# A nanobody interface with a DUF4325 protein

The starting design is a nanobody that sits against a DUF4325 domain-containing protein from Burkholderiales, using its CDR2 and CDR3 loops and the neighbouring framework. Every structure here is a model, and any rise, fall or lack of change in binding is computed, not measured.

Target sequence: MVNIHIKDLVPSASSYADGEVIFKLISEKVAAGEDVVVSFKEIPATPSAFINSAFVRLLEVTSIQNIQQHLKIVDSTKFINDLIKSRLLFASTRH

Starting nanobody: EVQLVESGGGLVQAGGSLRLSCVASGITIINDAMAWYRQPPGNERDWVATILGDLTASADSVKGRFTVSRDNAKNTLYLQMNSLEPEDTATYYCWDSTRRIWGQGTLVTVSS

The predicted pose of the binder on its target:
């Protein structure tokens, strides 16, 4: 199990580039079926650009089923959770 | 007294190589996520590479060309830059996660 805190890895959780950092640190692990926990502690809001680059982009390297089984988001607001879920679902249906 | 100081920048011809250094003082960086960012002239600061323990990651634009590493005994972060291209021209900054501080930057200019 891998645990990361977004605040400890990027100066801000506000851009596509910030999300790229997260993606590059977690993508191979999630694709290999390793459990990954990502914490939004001290991050009350984030734009869709960050969510797209960090999490939605995982669909480039693995399935939605694998993401749902192995990626866990914690310490996040309901808004952030809903945003991640909706963006992943939308992207996964656009094969 | 806590600071990050980058060095190793300069003018280099396309296809060339440079190694950047970031020396930390007043903090020990061994347990920190450390990163390189760059700011091209007139543009926003972009992510280049990050190191956390033994894990590294880099942006697609530098994949296969740049390698981040750390020497814990020297409290120093490195960026090895190979196959440099004119679009790599930027001021390169070191960033430390624990203190959330930036270095002053070192300018890299890649000529065609």
């Amino acid at each position: 199990m891998v645990n990361i805190h977004i605040k400890d890895l990027v100066p801000s959780a506000s851009s596509y580039a910030d999300g790229e950092v997260i993606f590059k640190l977690i993508s191979e692990k999630v694709a290999a079926g390793e459990d990954v926990v990502v914490s939004f502690k001290e991050i009350p809001a984030t734009p869709s650009a960050f969510i797209n680059s960090a999490f939605v982009r995982l669909l480039e390297v693995t399935s939605i089923q694998n993401i749902q089984q192995h990626l866990k988001i914690v310490d996040s607001t309901k808004f952030i959770n809903d945003l991640i879920k909706s963006r992943l679902l939308f992207a996964s249906t656009r094969h | 007294e806590v600071q990050l100081v980058e060095s190793g920048g300069g003018l280099v011809q396309a296809g060339g190589s440079l190694r950047l250094s970031c020396v930390a003082s007043g903090i020990t960086i061994i347990n920190d996520a450390m990163a390189w960012y760059r700011q091209p002239p007139g543009n926003e600061r972009d992510w280049v590479a990050t190191i956390l323990g033994d894990l590294t990651a880099s942006a697609d634009s530098v994949k296969g060309r740049f390698t981040v590493s750390r020497d814990n005994a020297k409290n120093t972060l490195y960026l090895q830059m190979n196959s440099l291209e004119p679009e790599d021209t930027a001021t390169y900054y070191c960033w430390d996660s624990t203190r959330r501080i930036w270095g002053q930057g070192t300018l890299v200019t890649v000529s065609s």

Numbering is sequential along each chain and follows no antibody scheme. In the nanobody's CDR3, Trp95 rests on target Leu9, Val10 and Pro11, while Ser97 and Arg100 hydrogen-bond to the target backbone. Framework residues Tyr37 and Trp102 also meet target Pro11.

Along a target helix, nanobody Trp47 covers target Glu20, Val21 and Lys24, and Ala57 of CDR2 lies against target Lys24 and Leu25. Nanobody Asp60 forms salt bridges with target Lys24 and Arg57, though it sits near the like charge of target Glu20.

Each mutant is built from the best design so far and compared with it.

## CDR3 backbone bonds and the CDR2 face

Changing serine 97 to lysine in CDR3 gives a large predicted loss. The serine hydrogen-bonds to the backbone of target Asp8, and a long, charged side chain may not fit so close to the target. The mutant has no reliable pose to confirm this.

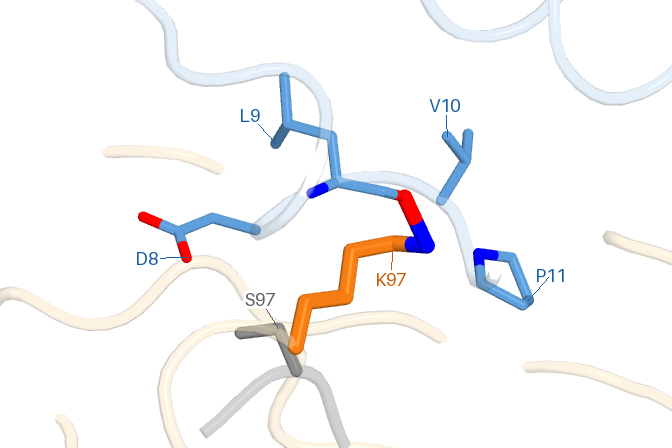
Serine 97 to lysine near target Asp8 through Pro11, with the old side chain gray, the new one orange and target residues blue. These views use one predicted model apiece and draw its polar contacts as dashes; the text goes by what most predictions agree on, which may be fewer bonds.

With leucine 55 to lysine in CDR2 and arginine 100 to serine in CDR3, predicted affinity decreases sharply. Leu55 only grazes target Lys29, which a lysine might repel. Arg100 bonds to the backbone of target Lys7, Val10 and Pro11, probably beyond a serine's reach. The new placement is uncertain.

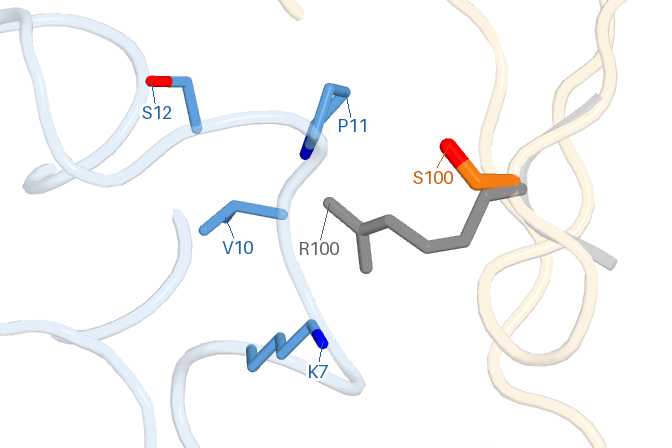
Arginine 100 to serine, overlaid on the earlier design's pose, with target Lys7, Val10, Pro11 and Ser12.

Serine 58 to phenylalanine in CDR2, together with serine 97 to valine, is predicted to be very damaging. Ser58 lightly touches target Lys24, and valine lacks the hydroxyl that Ser97 can offer target Asp8. Both mutations add bulk, but no dependable complex emerges to show whether that matters.

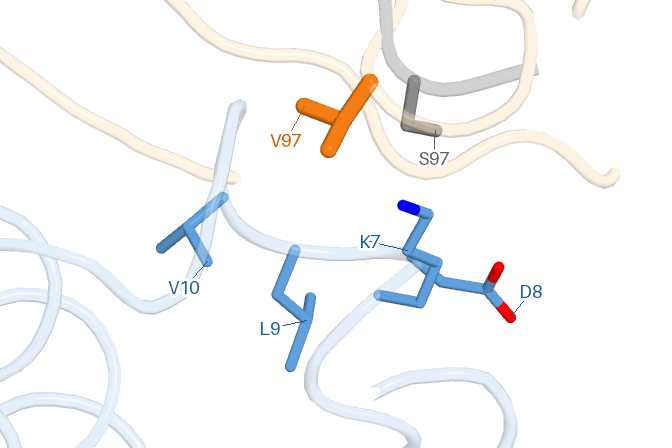
Serine 97 to valine beside target Lys7 through Val10.

The predicted effect of threonine 50 to glutamate in CDR2 is strongly negative. Thr50 just brushes target Val21. The mutant's pose is unresolved, though burying a charge beside that nonpolar side chain would plausibly be costly.

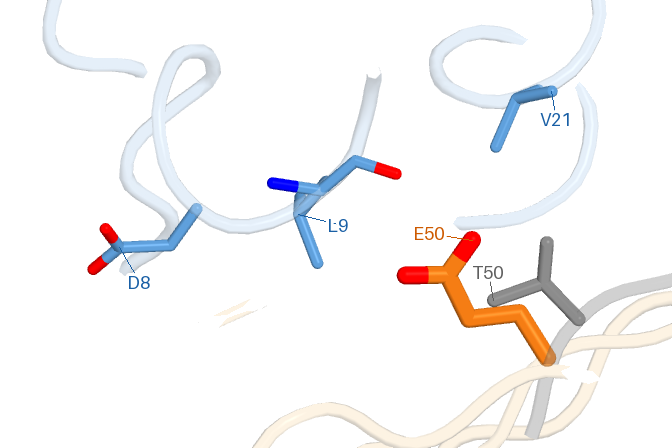
Threonine 50 to glutamate with target Asp8, Leu9 and Val21.

A mutant combining threonine 50 to methionine with tryptophan 95 to isoleucine is far inferior by the score, and cannot be placed reliably. Isoleucine is unlikely to replace the broad ring that spans target Leu9, Val10 and Pro11. That confounds any judgement of an uncharged replacement at position 50.

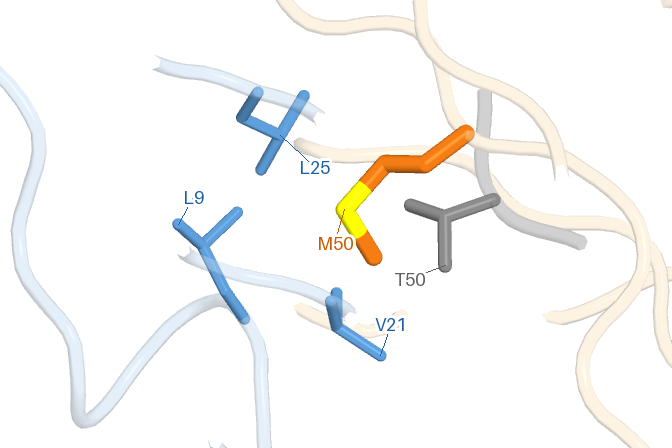
Threonine 50 to methionine with target Leu9, Val21 and Leu25.

On changing alanine 57 to serine, predicted affinity decreases. The alanine methyl nestles against target Lys24 and Leu25, whereas serine hardly meets them, suggesting that this spot on the helix prefers a nonpolar group. Elsewhere, nanobody Arg100 now lies near the like charge of target Lys7.

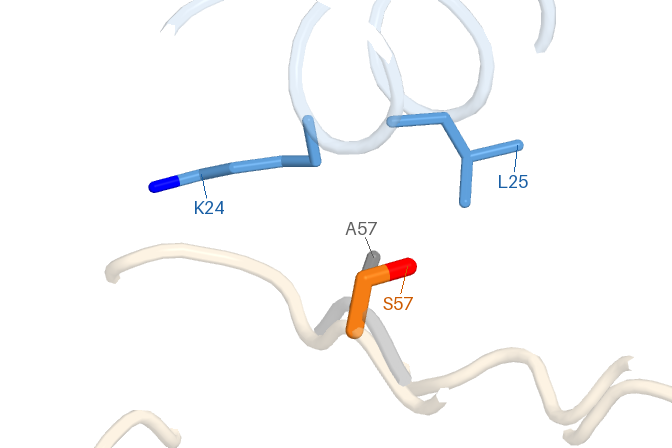
Alanine 57 to serine beside target Lys24 and Leu25.

Threonine 50 to phenylalanine plus arginine 100 to lysine brings a heavy predicted loss and no trustworthy pose. The ring may crowd target Val21. Lysine keeps the positive charge but lacks arginine's branched guanidinium group, which can donate hydrogen bonds to several backbone carbonyls at once.

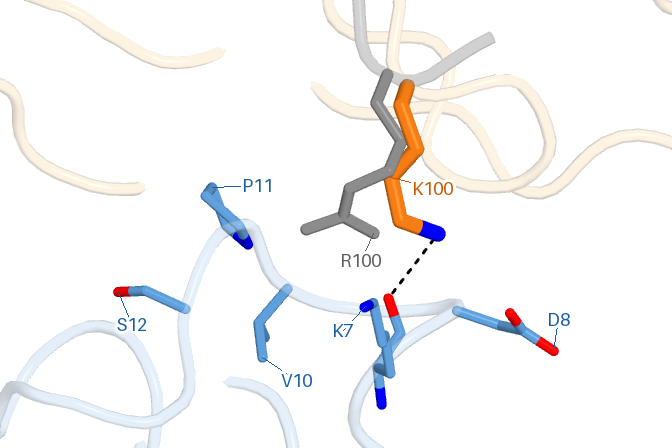
Arginine 100 to lysine near target Lys7, Asp8, Val10 and Pro11.

Pairing leucine 55 to phenylalanine with arginine 100 to tyrosine is predicted to be damaging. Aromatic rings replace both a marginal contact with target Lys29 and the arginine's backbone bonds, which tyrosine is unlikely to reproduce. Where the rings settle is unclear.

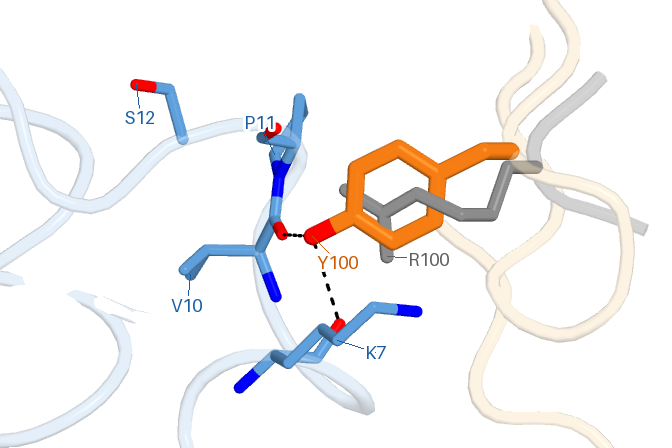
Arginine 100 to tyrosine near target Lys7, Val10, Pro11 and Ser12.

For serine 58 to aspartate with arginine 100 to leucine, the predicted effect is negative. Aspartate could in principle pair with target Lys24, but no reliable pose supports this, and a leucine side chain cannot hydrogen-bond to the target loop. The starting nanobody remains the best design so far.

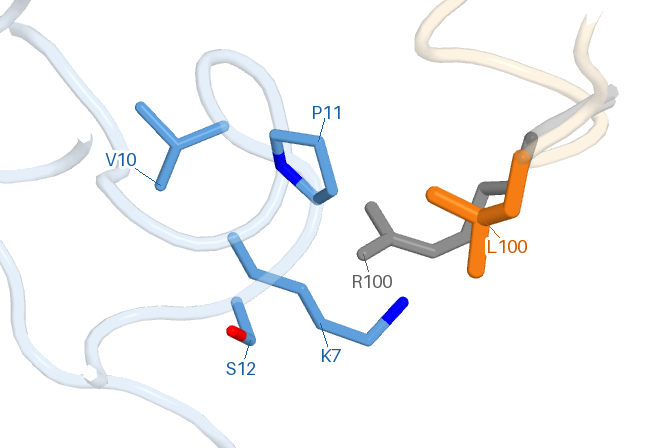
Arginine 100 to leucine near target Lys7, Val10, Pro11 and Ser12.

## Around target Leu9 and the adjoining helix

Leucine 52 to isoleucine and glycine 53 to arginine, both in CDR2, give a predicted gain. Residue 52 skims target Leu9 before and after, and residue 53 has no stable target contact in either form. Ala33 of CDR1 now rests on target Leu9, hinting at a shift in seating, but the mutated residues' contacts do not explain the gain. Both mutations are carried forward.

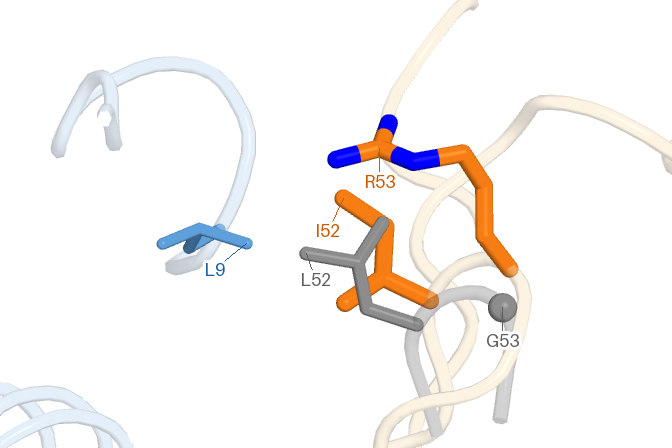
Leucine 52 to isoleucine and glycine 53 to arginine, with target Leu9.

Adding alanine 33 to isoleucine and serine 97 to arginine makes predicted affinity decrease steeply. In the best design so far, Ala33 lies against target Leu9 and Ser97 only grazes target Asp8. Larger residues may hold the surfaces apart, although the mutant's arrangement is uncertain.

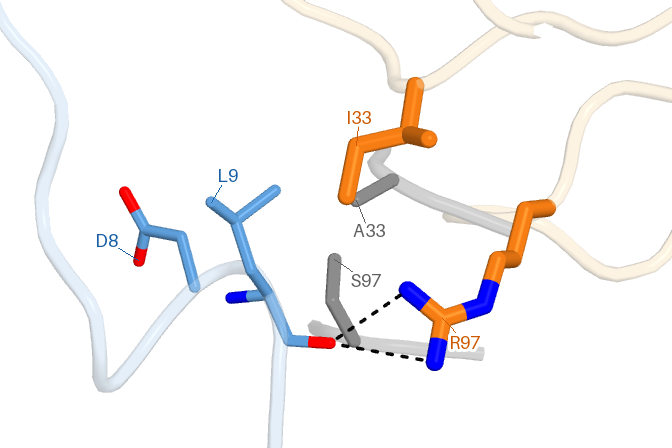
Alanine 33 to isoleucine and serine 97 to arginine, with target Asp8 and Leu9.

Serine 58 to leucine with serine 97 to arginine is also far inferior by the score. Both serines make only glancing contact, with target Lys24 and Asp8 respectively, yet enlarging them leaves no convincing pose. A light contact need not mean there is space to fill.

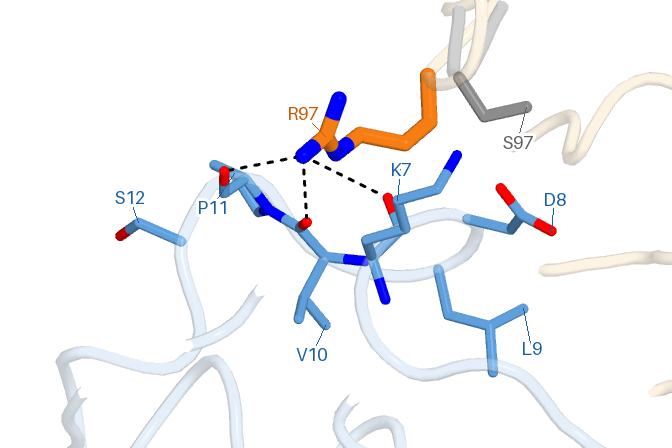
Serine 97 to arginine along target Lys7 through Ser12.

Isoleucine 52 to methionine with leucine 55 to methionine is predicted to be advantageous. Marginal contacts become close packing: Met52 lies on target Ile4 and Leu9, and Met55 on target Leu25 and Lys29. Flexible, unbranched side chains seem to reach nonpolar surface that the branched ones miss, though neither mutation is tested alone. Nanobody Ala33 loses its packing against target Leu9. Both methionines are kept.

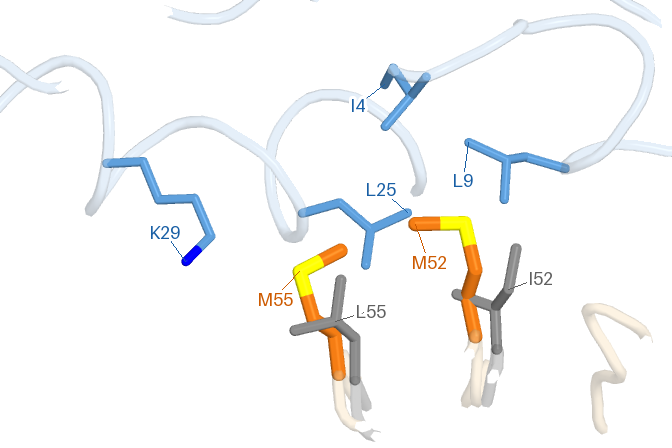
Isoleucine 52 and leucine 55 to methionine, with target Ile4, Leu9, Leu25 and Lys29.

## Along target Asn3 to Pro11

Serine 58 to glycine with serine 97 to asparagine produces a large predicted loss. Residue 58 still brushes target Lys24. Where Ser97 now rests against target Asp8, Asn97 bonds to the backbone of target Lys7, Asp8 and Val10. However, nanobody Trp95 loses its packing with target Leu9 and Val10, as does Trp102 with target Pro11. The new bonds may come at the expense of more valuable aromatic contacts.

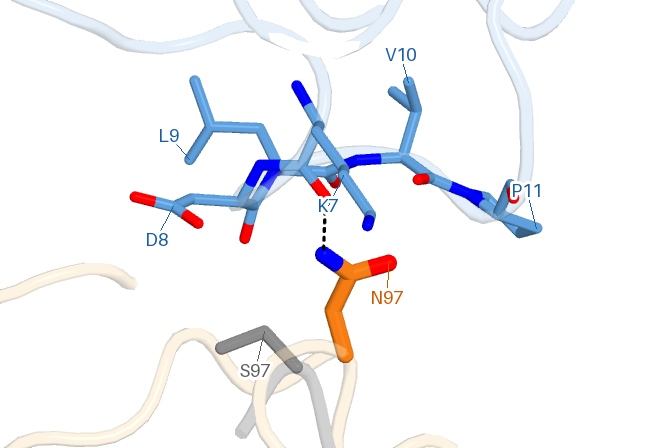
Serine 97 to asparagine along target Lys7 through Pro11.

On its own, arginine 53 to leucine is predicted to be highly damaging. Arg53 just reaches Asn3 on a target strand, while leucine finds no lasting partner. A long polar side chain may suit this edge, but so faint a contact does not explain the size of the loss.

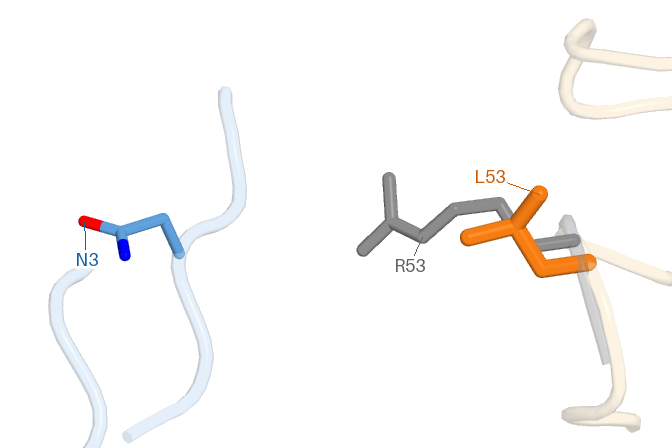
Arginine 53 to leucine near target Asn3.

The mutant with serine 58 to alanine and arginine 100 to isoleucine is far inferior by the score. Residue 58 grazes target Lys24 in both forms. Ile100 makes no stable contact, giving up the arginine's bonds to the backbone of target Lys7, Val10 and Pro11 and its packing on that proline. This probably outweighs any relief from removing a positive charge near target Lys7.

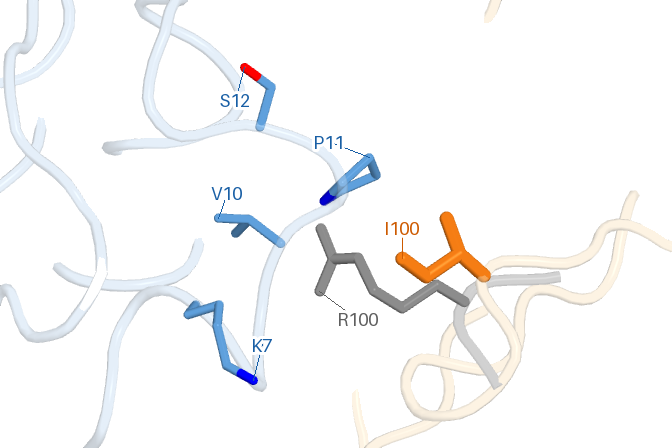
Arginine 100 to isoleucine near target Lys7, Val10, Pro11 and Ser12.

Returning arginine 53 to glycine while changing threonine 98 to serine in CDR3 decreases predicted affinity. The light touch on target Asn3 disappears, and residue 98 has no consistent target contact either way. This fits a preference for Arg53 without isolating it.

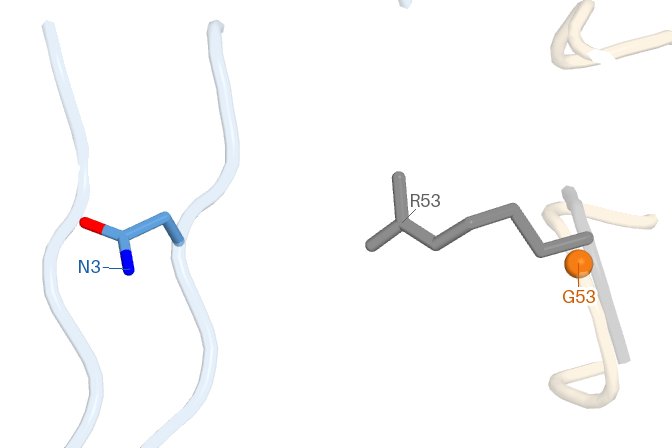
Arginine 53 to glycine near target Asn3.

Threonine 50 to asparagine with serine 97 to tyrosine has a strongly negative predicted effect, and the resulting pose is unreliable. Asparagine would put a polar amide near target Val21, while tyrosine probably needs more room than Ser97 occupies against target Asp8.

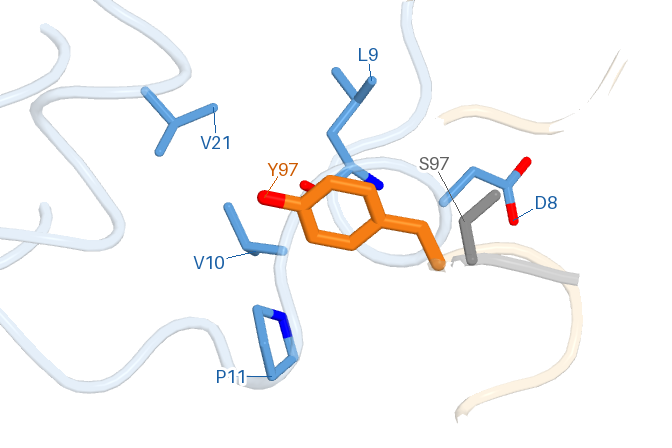
Serine 97 to tyrosine, overlaid on the earlier design's pose, with target Asp8 through Pro11 and Val21.

Serine 97 to glycine makes predicted affinity increase greatly. Serine presses against target Asp8, whereas glycine only skims target Lys7 and Asp8. Nanobody Ala33 and Trp95 now pack against that aspartate, although Asp60 loses its salt bridge to target Arg57. Removing the side chain plausibly lets its neighbours settle closer, consistent with the losses in every mutant that enlarges this position. The glycine is kept.

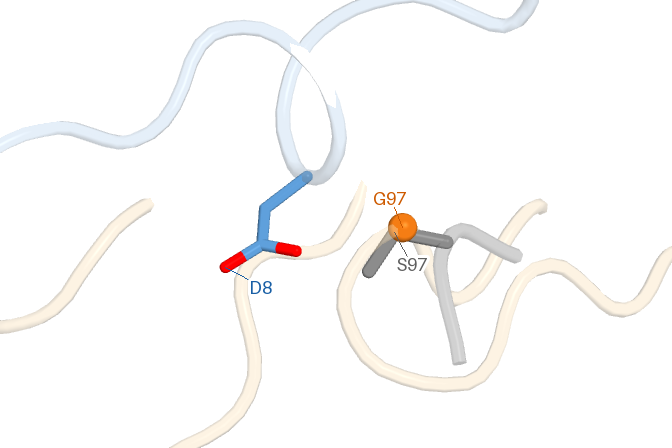
Serine 97 to glycine beside target Asp8.

## The whole interface

The best design overall carries Met52, Arg53, Met55 and Gly97. It is far superior to the start by the score, and its interface is modelled with confidence.

Final nanobody: EVQLVESGGGLVQAGGSLRLSCVASGITIINDAMAWYRQPPGNERDWVATIMRDMTASADSVKGRFTVSRDNAKNTLYLQMNSLEPEDTATYYCWDGTRRIWGQGTLVTVSS

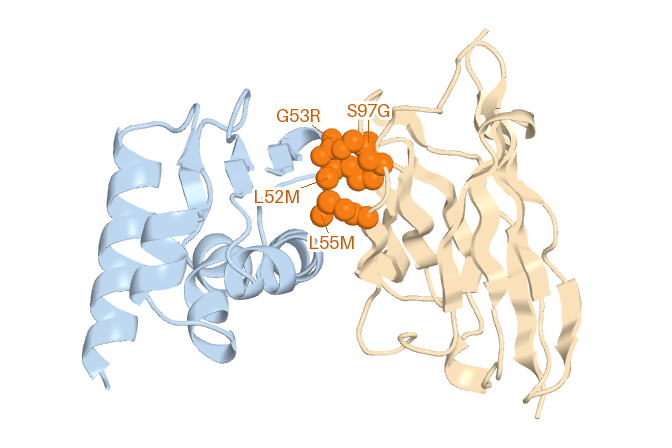
The final complex, with the target pale blue, the nanobody pale orange and side chains that differ from the start as orange spheres.

Around target Lys7 to Pro11, the predictions favor aromatic packing and backbone hydrogen bonds. Nanobody Trp95 spans target Asp8 through Pro11, with Tyr37 and Trp102 also on the proline. Arg100 bonds to the backbone despite the nearby charge of target Lys7. Every mutant replacing it fares worse, though each carries a second mutation. Nanobody position 97 does best with no side chain.

Across the target's strand and helix, the predictions favor flexible nonpolar residues in CDR2: Met52 on target Ile4 and Leu9, and Met55 on target Val2, Leu25 and Lys29. Arginine suits position 53, where it hydrogen-bonds to the backbone of target Asn3 in the final model. Nanobody Trp47 and the small Ala57 cover the helix around target Lys24, which pairs with nanobody Asp60.

The predictions argue against bulk at nanobody position 97, a hydroxyl at 57, leucine at 53 and glutamate at 50. No other replacement tried at 50 or 58 accompanies a gain, and extra hydrogen bonds appear to be a poor trade when the tryptophans lose their packing.